The target is gamma-glutamylcyclotransferase from Effusibacillus.

Target sequence: MNSVFVYGTLRPGQRYHKLIEAYVKHSVSATLSGRLYHLPEGYPALVLASDQSHGKRNGPVRGELLYFSEIAQVLPILDELEDYYSPNDPRNLYERVNVSVVTVRGHSASCMVYLFTPDKLPELERRAVHIPNGDWVQWITANSRLIDP

Starting minibinder: MTPEQLRRDLKRAPLGEIAAIIDLTERHARDPRSTPARFNRELDEINARYARVFDRIMRKWNAQ

Folding the sequences together gives this model.
């Protein structure tokens, strides 16, 4: 697997994209069903609601599916940025998992994604701003005065 | 701010500065009007911005 779905600071044109841009062969617009939040630290968090009993629902999260030439060189960079150490490590801020996304052409594609760890979900709900339309870049642009570097 | 949040902020700020310097370098490589003086001025602006980022992180840590 040589692709990653990005939905925030790693999207083309965003703060950290230049760290991996040289490895990107191509990208395609895609969506992933989930819930998207903005953290006051200045980056997004994505969770997948698996339990409909909480009254919270997944919606389309907008992003890009990035295909890489050298995935083995890319993953250490992304893991460092996302505070991912190993599967289910209690130090993880994000968990790197495999998912299916829907491309702009309507096809399902398997890829990796960084999801906010479930252990930290109550803290997320307290501190973060839900982004109902699932587009972090649009939200940041519309709310720039709330995001002070 | 927890010690974990401090560690994350102090880690991420240098990564952001690296990304900004890569962008600066690429912009100047494409610009025939680039000079060492212009490049250095923009680099100084990036360094100053990230110095302020580090100061803001430490002020939040020290204020608790």
């Amino acid at each position: 697997m040589n692709s990653v779905f990005v939905y925030g600071t790693l999207r083309p044109g965003q703060r950290y994209h230049k760290l991996i841009e040289a490895y990107v062969k191509h990208s395609v617009s895609a969506t992933l069903s989930g819930r998207l939040y903005h953290l006051p630290e200045g980056y997004p968090a994505l969770v997948l609601a698996s339990d409909q009993s909480h009254g919270k629902r997944n919606g389309p999260v907008r992003g890009e599916l990035l295909y890489f030439s050298e995935i083995a060189q890319v993953l250490p960079i992304l893991d460092e940025l996302e505070d991912y150490y190993s599967p289910n490590d209690p130090r993880n801020l994000y968990e790197r998992v495999n998912v299916s996304v829907v491309t702009v052409r309507g096809h399902s594609a398997s890829c990796m994604v960084y999801l906010f760890t479930p252990d930290k979900l109550p803290e997320l709900e307290r501190r973060a701003v839900h982004i109902p339309n699932g587009d972090w870049v649009q939200w940041i642009t519309a709310n720039s005065r709330l995001i002070d570097p | 701010m927890t010690p974990e949040q401090l560690r994350r902020d102090l880690k991420r700020a240098p990564l952001g500065e690296i990304a900004a310097i890569i962008d600066l370098t690429e912009r100047h490589a494409r610009d025939p009007r680039s000079t060492p003086a212009r490049f250095n001025r923009e680099l100084d602006e990036i360094n100053a911005r990230y110095a302020r980022v580090f100061d803001r992180i430490m002020r939040k840590w020290n204020a608790q």

All structures and changes in binding described here come from prediction, not from measurement.

The first mutant, G16R in helix 1 of the binder, is predicted to bind far worse than the starting design, which serves as the baseline. The glycine only grazes the target's Y16, and with arginine there the binder cannot be placed reliably. A long, charged side chain may not fit where the two proteins come this close.

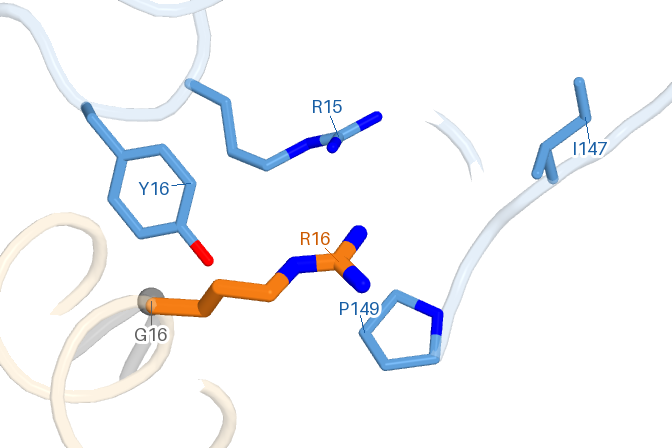
G16R near the target's R15, Y16, I147 and P149, with the old side chain in gray, the new one in orange and target residues in blue. In every panel, a dashed line is a polar contact in that particular model; the text counts only contacts that most of the models share.

With L15F, also in helix 1, computed binding drops sharply. The leucine rests against the target's Y16 and L81, whereas the phenylalanine mutant has no well-defined binding mode. Both side chains are hydrophobic, so the rigid ring's size or shape is the likely problem.

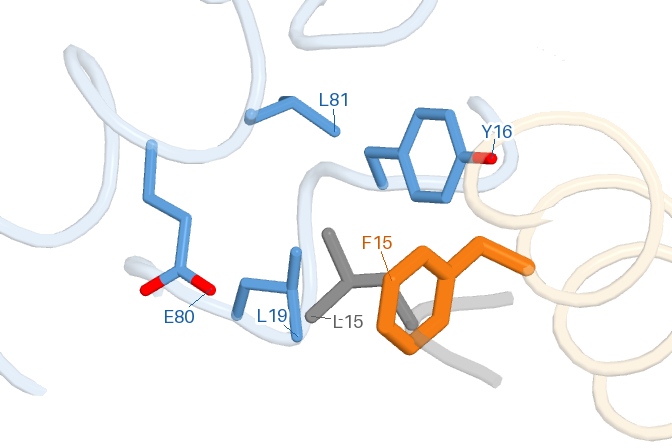
L15F beside the target's Y16, L19, E80 and L81.

E26R, later in helix 1, comes out far behind in the prediction. The glutamate forms a salt bridge with the target's K18 while lying near the like-charged E21. Reversing its charge would swap that attraction and repulsion, but the mutant's placement is too uncertain to show whether this explains the loss.

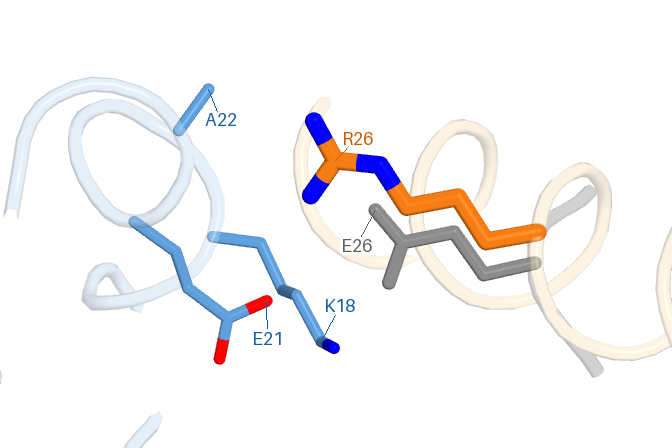
E26R overlaid on the baseline's pose, with the target's K18, E21 and A22.

Pairing R8Y in helix 1 with R56F in helix 2 lowers predicted affinity. The binder's R8 lies against the target's D83 and forms a salt bridge with it. Tyrosine instead meets the target's Y43, E82, L93 and Y94, hydrogen bonding to E82. At position 56, phenylalanine loses the arginine's hydrogen bond to the backbone of the target's P149.

Other contacts shift too. The binder's Q5 and R7 reach the target's L93 and R91, respectively, and its D9 comes near the like-charged target residue E41. Meanwhile its K11 loses a hydrogen bond to the target's E80 backbone, and its R12 leaves the target's Y43. The new contacts apparently do not make up for the old, though neither mutation can be blamed alone.

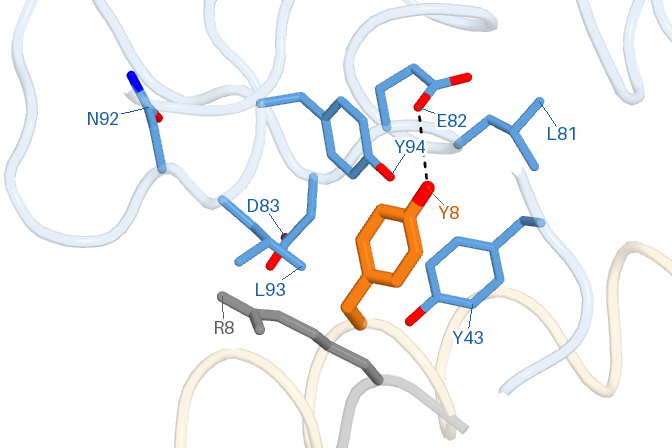
R8Y among the target's Y43, L81, E82, D83, N92, L93 and Y94.

The mutant carrying A19E in helix 1 and R56V in helix 2 is predicted to bind much worse. The alanine sits against the target's L19, the arginine bonds to its P149 backbone, and the mutant has no dependable placement. A charge beside leucine could be costly, and valine's side chain cannot hydrogen bond, so either change may contribute.

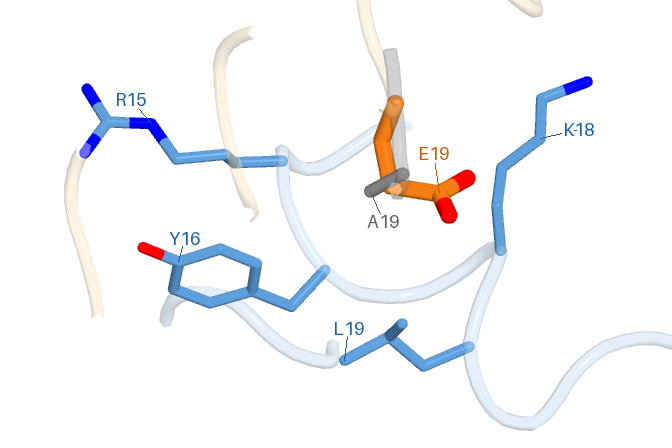
A19E with the target's R15, Y16, K18 and L19.

P14L in helix 1 raises computed binding and becomes the baseline. Neither residue makes lasting contact with the target, but the binder's K11 gains a salt bridge with the target's E80, and its L15 now also reaches the target's L19. Proline lacks the backbone NH used in helical hydrogen bonding, so replacing it may help the helix present these neighbors.

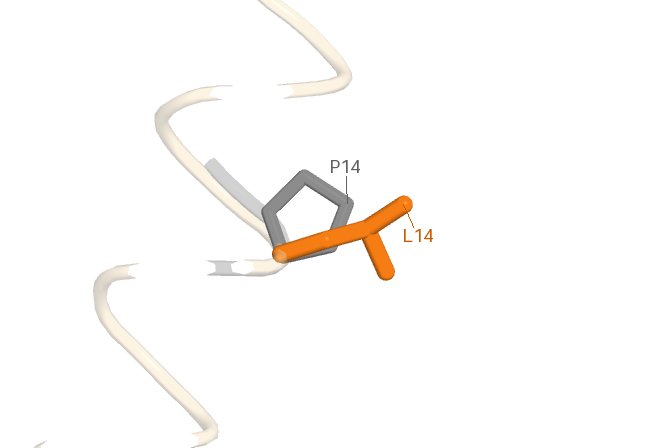
P14L, with no target residue close enough to draw.

For D23P with E26N, both in helix 1, predicted affinity is far lower. In the baseline, both acidic residues form salt bridges with the target's K18. Neither replacement keeps a steady contact, and the binder sits differently on the target. Lost charge pairing and a proline within the helix are both plausible causes.

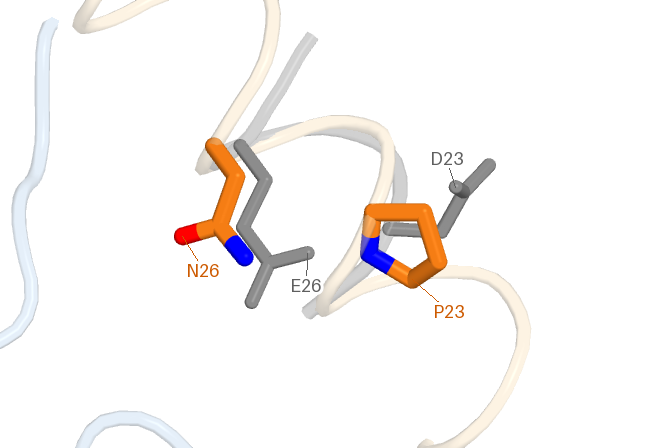
D23P and E26N, with the old binder overlaid on the new pose and no target residue near enough to draw.

A37E in helix 2 leaves computed binding about the same and is not kept. Neither alanine nor glutamate engages the target, so the added charge presumably has little to act on.

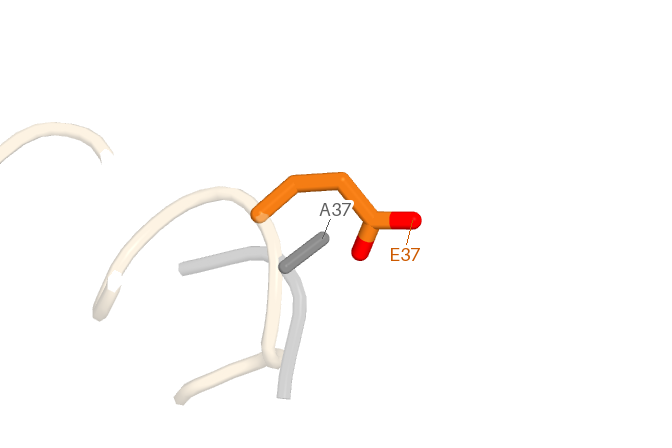
A37E, with no target residue in drawing range.

E26R returns, now on the baseline containing P14L, and comes out about level in the prediction, so it is not adopted. The glutamate's salt bridge with the target's K18 gives way to one between arginine and the target's E21, which looks like an even trade. The contacts do not explain the earlier large loss, but the contrast suggests that this mutation's effect depends on the rest of the binder.

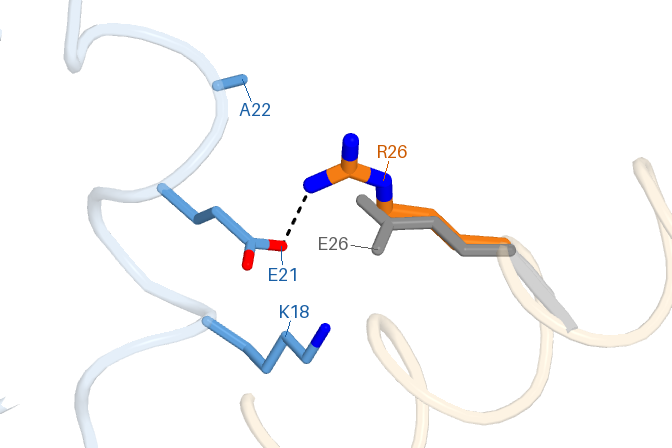
E26R beside the target's K18, E21 and A22.

K11H in helix 1 is predicted to bind worse. Lysine forms salt bridges with the target's E80 and D83 and a hydrogen bond to the E80 backbone. Histidine still touches E80 and hydrogen bonds to it, but the salt bridges are gone. Being shorter and mostly uncharged, it probably suits this acidic patch less well.

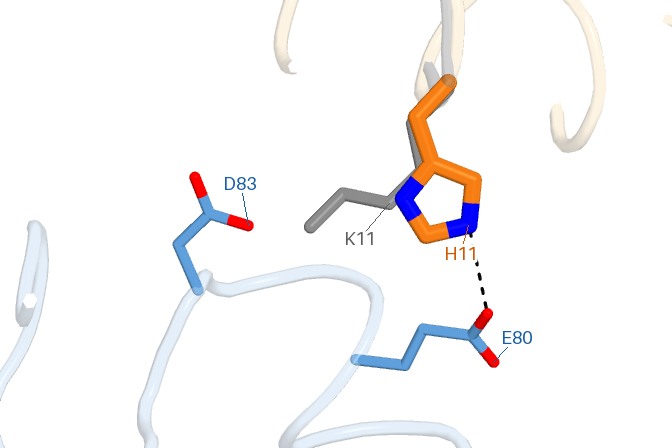
K11H with the target's E80 and D83.

Predicted affinity is essentially unchanged by I18L in helix 1, and the baseline stays. Both side chains lean on the target's L19, suggesting that this hydrophobic contact tolerates a change in branching.

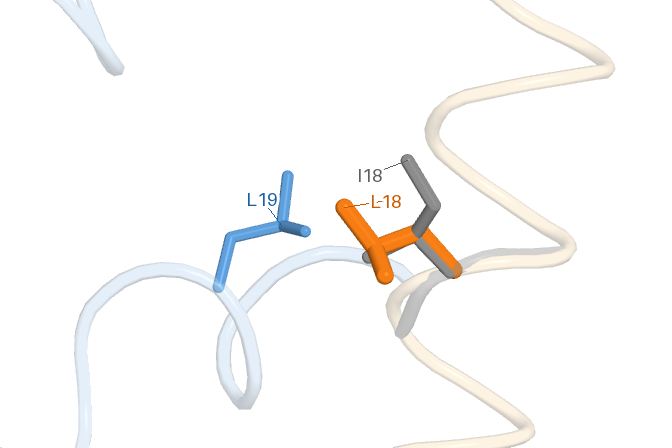
I18L next to the target's L19.

T25K, in helix 1, comes out ahead in the prediction and joins P14L in the baseline. Neither residue holds a contact with the target, so the contacts do not explain the gain. Lysine generally favors helices more than threonine does, which may steady the binding helix.

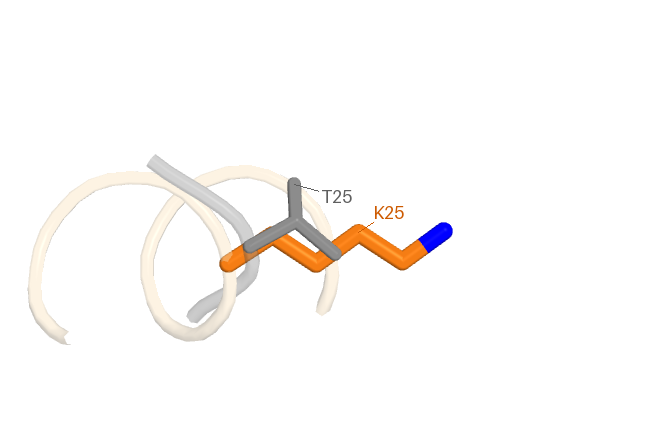
T25K, with no target residue close enough to show.

Computed binding falls steeply with V53E in helix 2. The valine has no steady target contact, yet the mutant cannot be positioned with confidence. The cause may be indirect, such as a charge disturbing the way the binder's helices fit together.

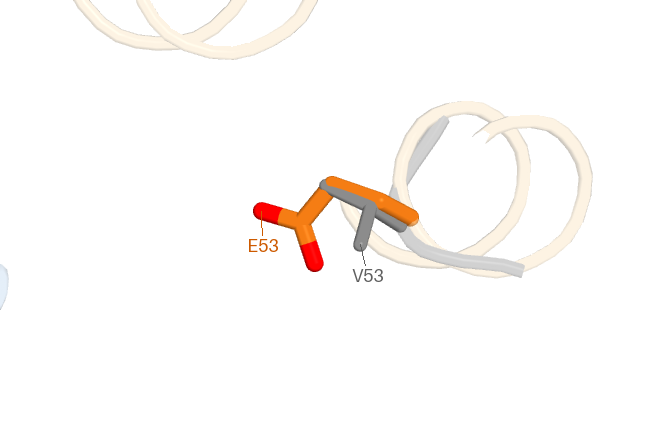
V53E overlaid on the baseline's pose, with no target residue near enough to draw.

Together, R8F and L15A in helix 1 are predicted to bind worse. The arginine pairs with the target's D83 and touches its L93, while the leucine nestles against the target's Y16, L19 and L81. Neither replacement maintains a contact, and the binder takes another orientation. Losing a charge and shrinking a hydrophobic side chain could each matter.

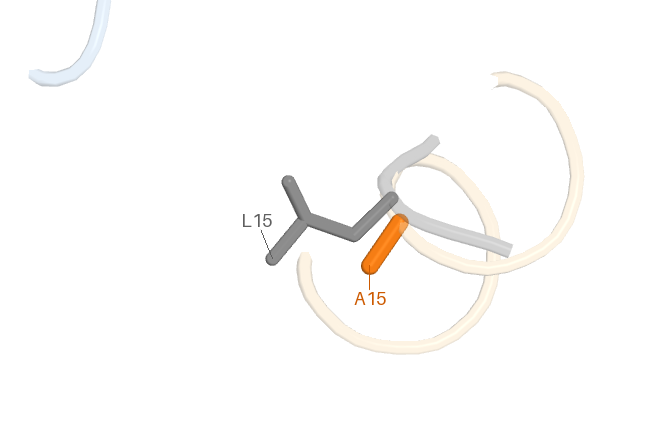
L15A, with the old binder overlaid on the new pose and no target residue in drawing range.

E4W with L15I, again both in helix 1, comes out far behind in the prediction. In the baseline the glutamate just brushes the target's Y85, and the leucine fills the space by the target's Y16, L19 and L81. The mutant's placement is unreliable, so it cannot show whether the bulky tryptophan, the differently branched isoleucine or both are responsible.

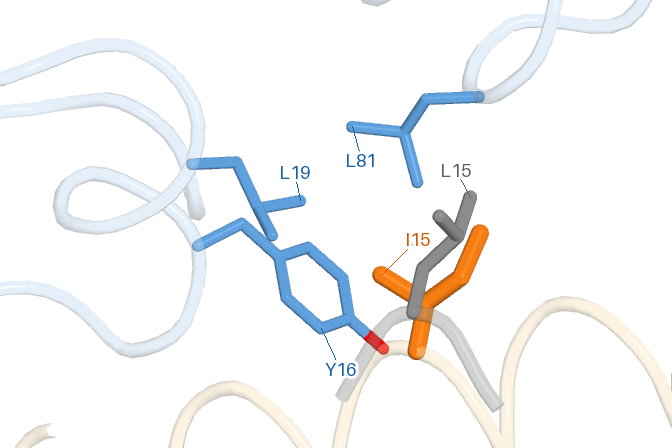
L15I with the target's Y16, L19 and L81.

L15M gives a much lower predicted affinity. The leucine's contacts with the target's Y16, L19 and L81 give way to a complex with no clear arrangement. Methionine is hydrophobic too, but longer and more flexible, which again suggests that shape matters here.

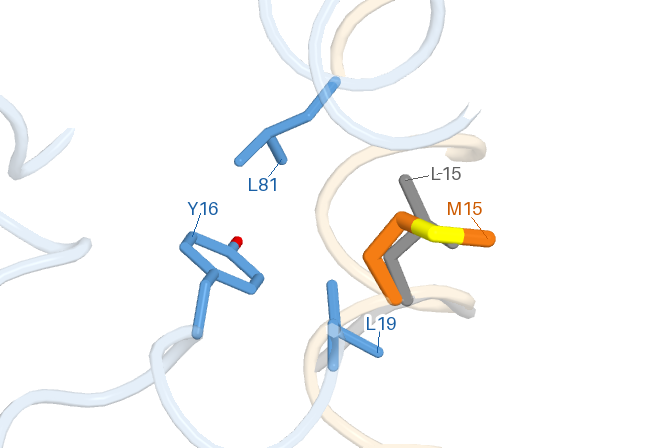
L15M overlaid on the baseline's pose, with the target's Y16, L19 and L81.

With L15I alone, computed binding goes down. Isoleucine still touches the target's Y16, L19 and L81, but the binder's I18 loses its contact with the target's L19. Branching nearer the backbone may shift how the helix sits. The loss is smaller than with E4W included, suggesting that the tryptophan adds to it in that pair.

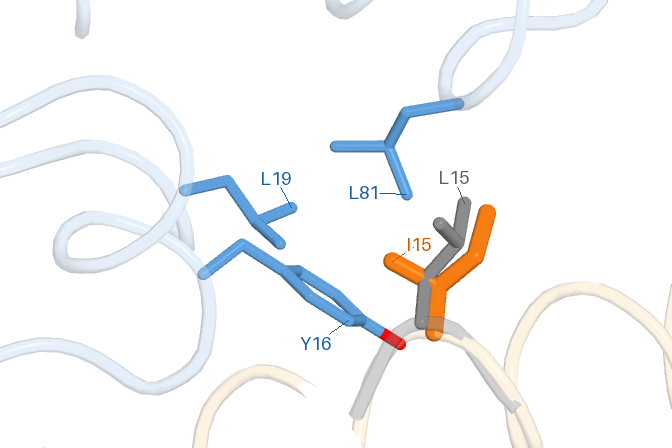
L15I against the target's Y16, L19 and L81.

The mutant with D9N and E17L, both in helix 1, is predicted to bind better and becomes the baseline. Neither position has a steady target contact before or after. Removing negative charge may ease the approach to the target's acidic patch, but this is an inference, and neither mutation can be credited separately.

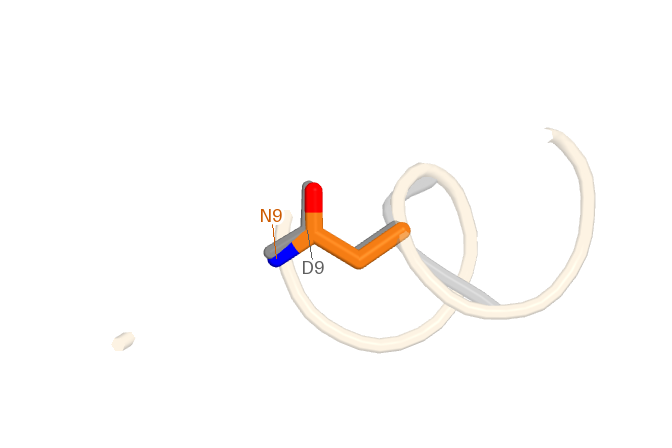
D9N, with no target residue close enough to draw.

Combining R7H and I18L in helix 1 lowers predicted affinity. Histidine loses the arginine's salt bridge with the target's D83 and its hydrogen bond to the target's Y85, although the binder's R12 picks up a salt bridge with D83. Position 18 still touches the target's L19. Since I18L alone makes little difference on an earlier baseline, R7H is the likelier cause.

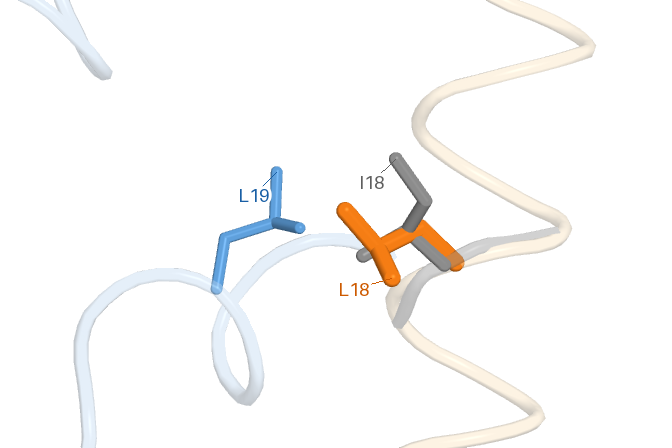
I18L beside the target's L19.

The best design carries D9N, P14L, E17L and T25K. It is predicted to bind far better than the starting design, with a confidently modelled interface.

Final minibinder: MTPEQLRRNLKRALLGLIAAIIDLKERHARDPRSTPARFNRELDEINARYARVFDRIMRKWNAQ

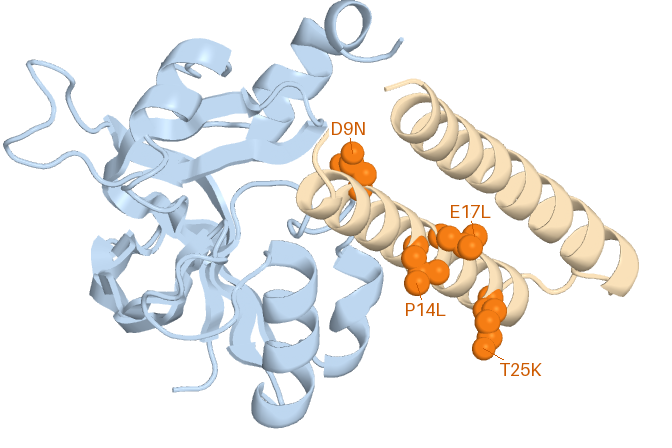
The final complex, with the target in pale blue, the binder in pale orange and side chains that differ from the start as orange spheres.

Against this target, the predictions favor an interface carried by helix 1, with long, positive side chains facing the target's acidic patch. The binder's R7, R8 and K11 all pair with the target's D83, while K11 also pairs with the target's E80 and R12 with its E82. Mutants with histidine at 7 or 11, or an aromatic residue at 8, come out behind in the prediction, though only K11H is tested alone.

Beside these, the target's Y16, L19 and L81 call for a closely fitted hydrophobic side chain, and the predictions prefer leucine at binder position 15 to every replacement tried. Position 18 takes isoleucine or leucine, and the small G16 and A19 seem best left small and uncharged. Further along, the binder's I22, D23 and E26 meet the target's K18, although position 26 can use arginine to reach the target's E21 once P14L is present.

The predicted gains all come from positions without steady target contacts, plausibly through a more stable helix and less negative charge. The predictions favor avoiding proline in the binding helix, any reshaping of L15, loss of the positive cluster, and an acidic residue in place of the binder's V53.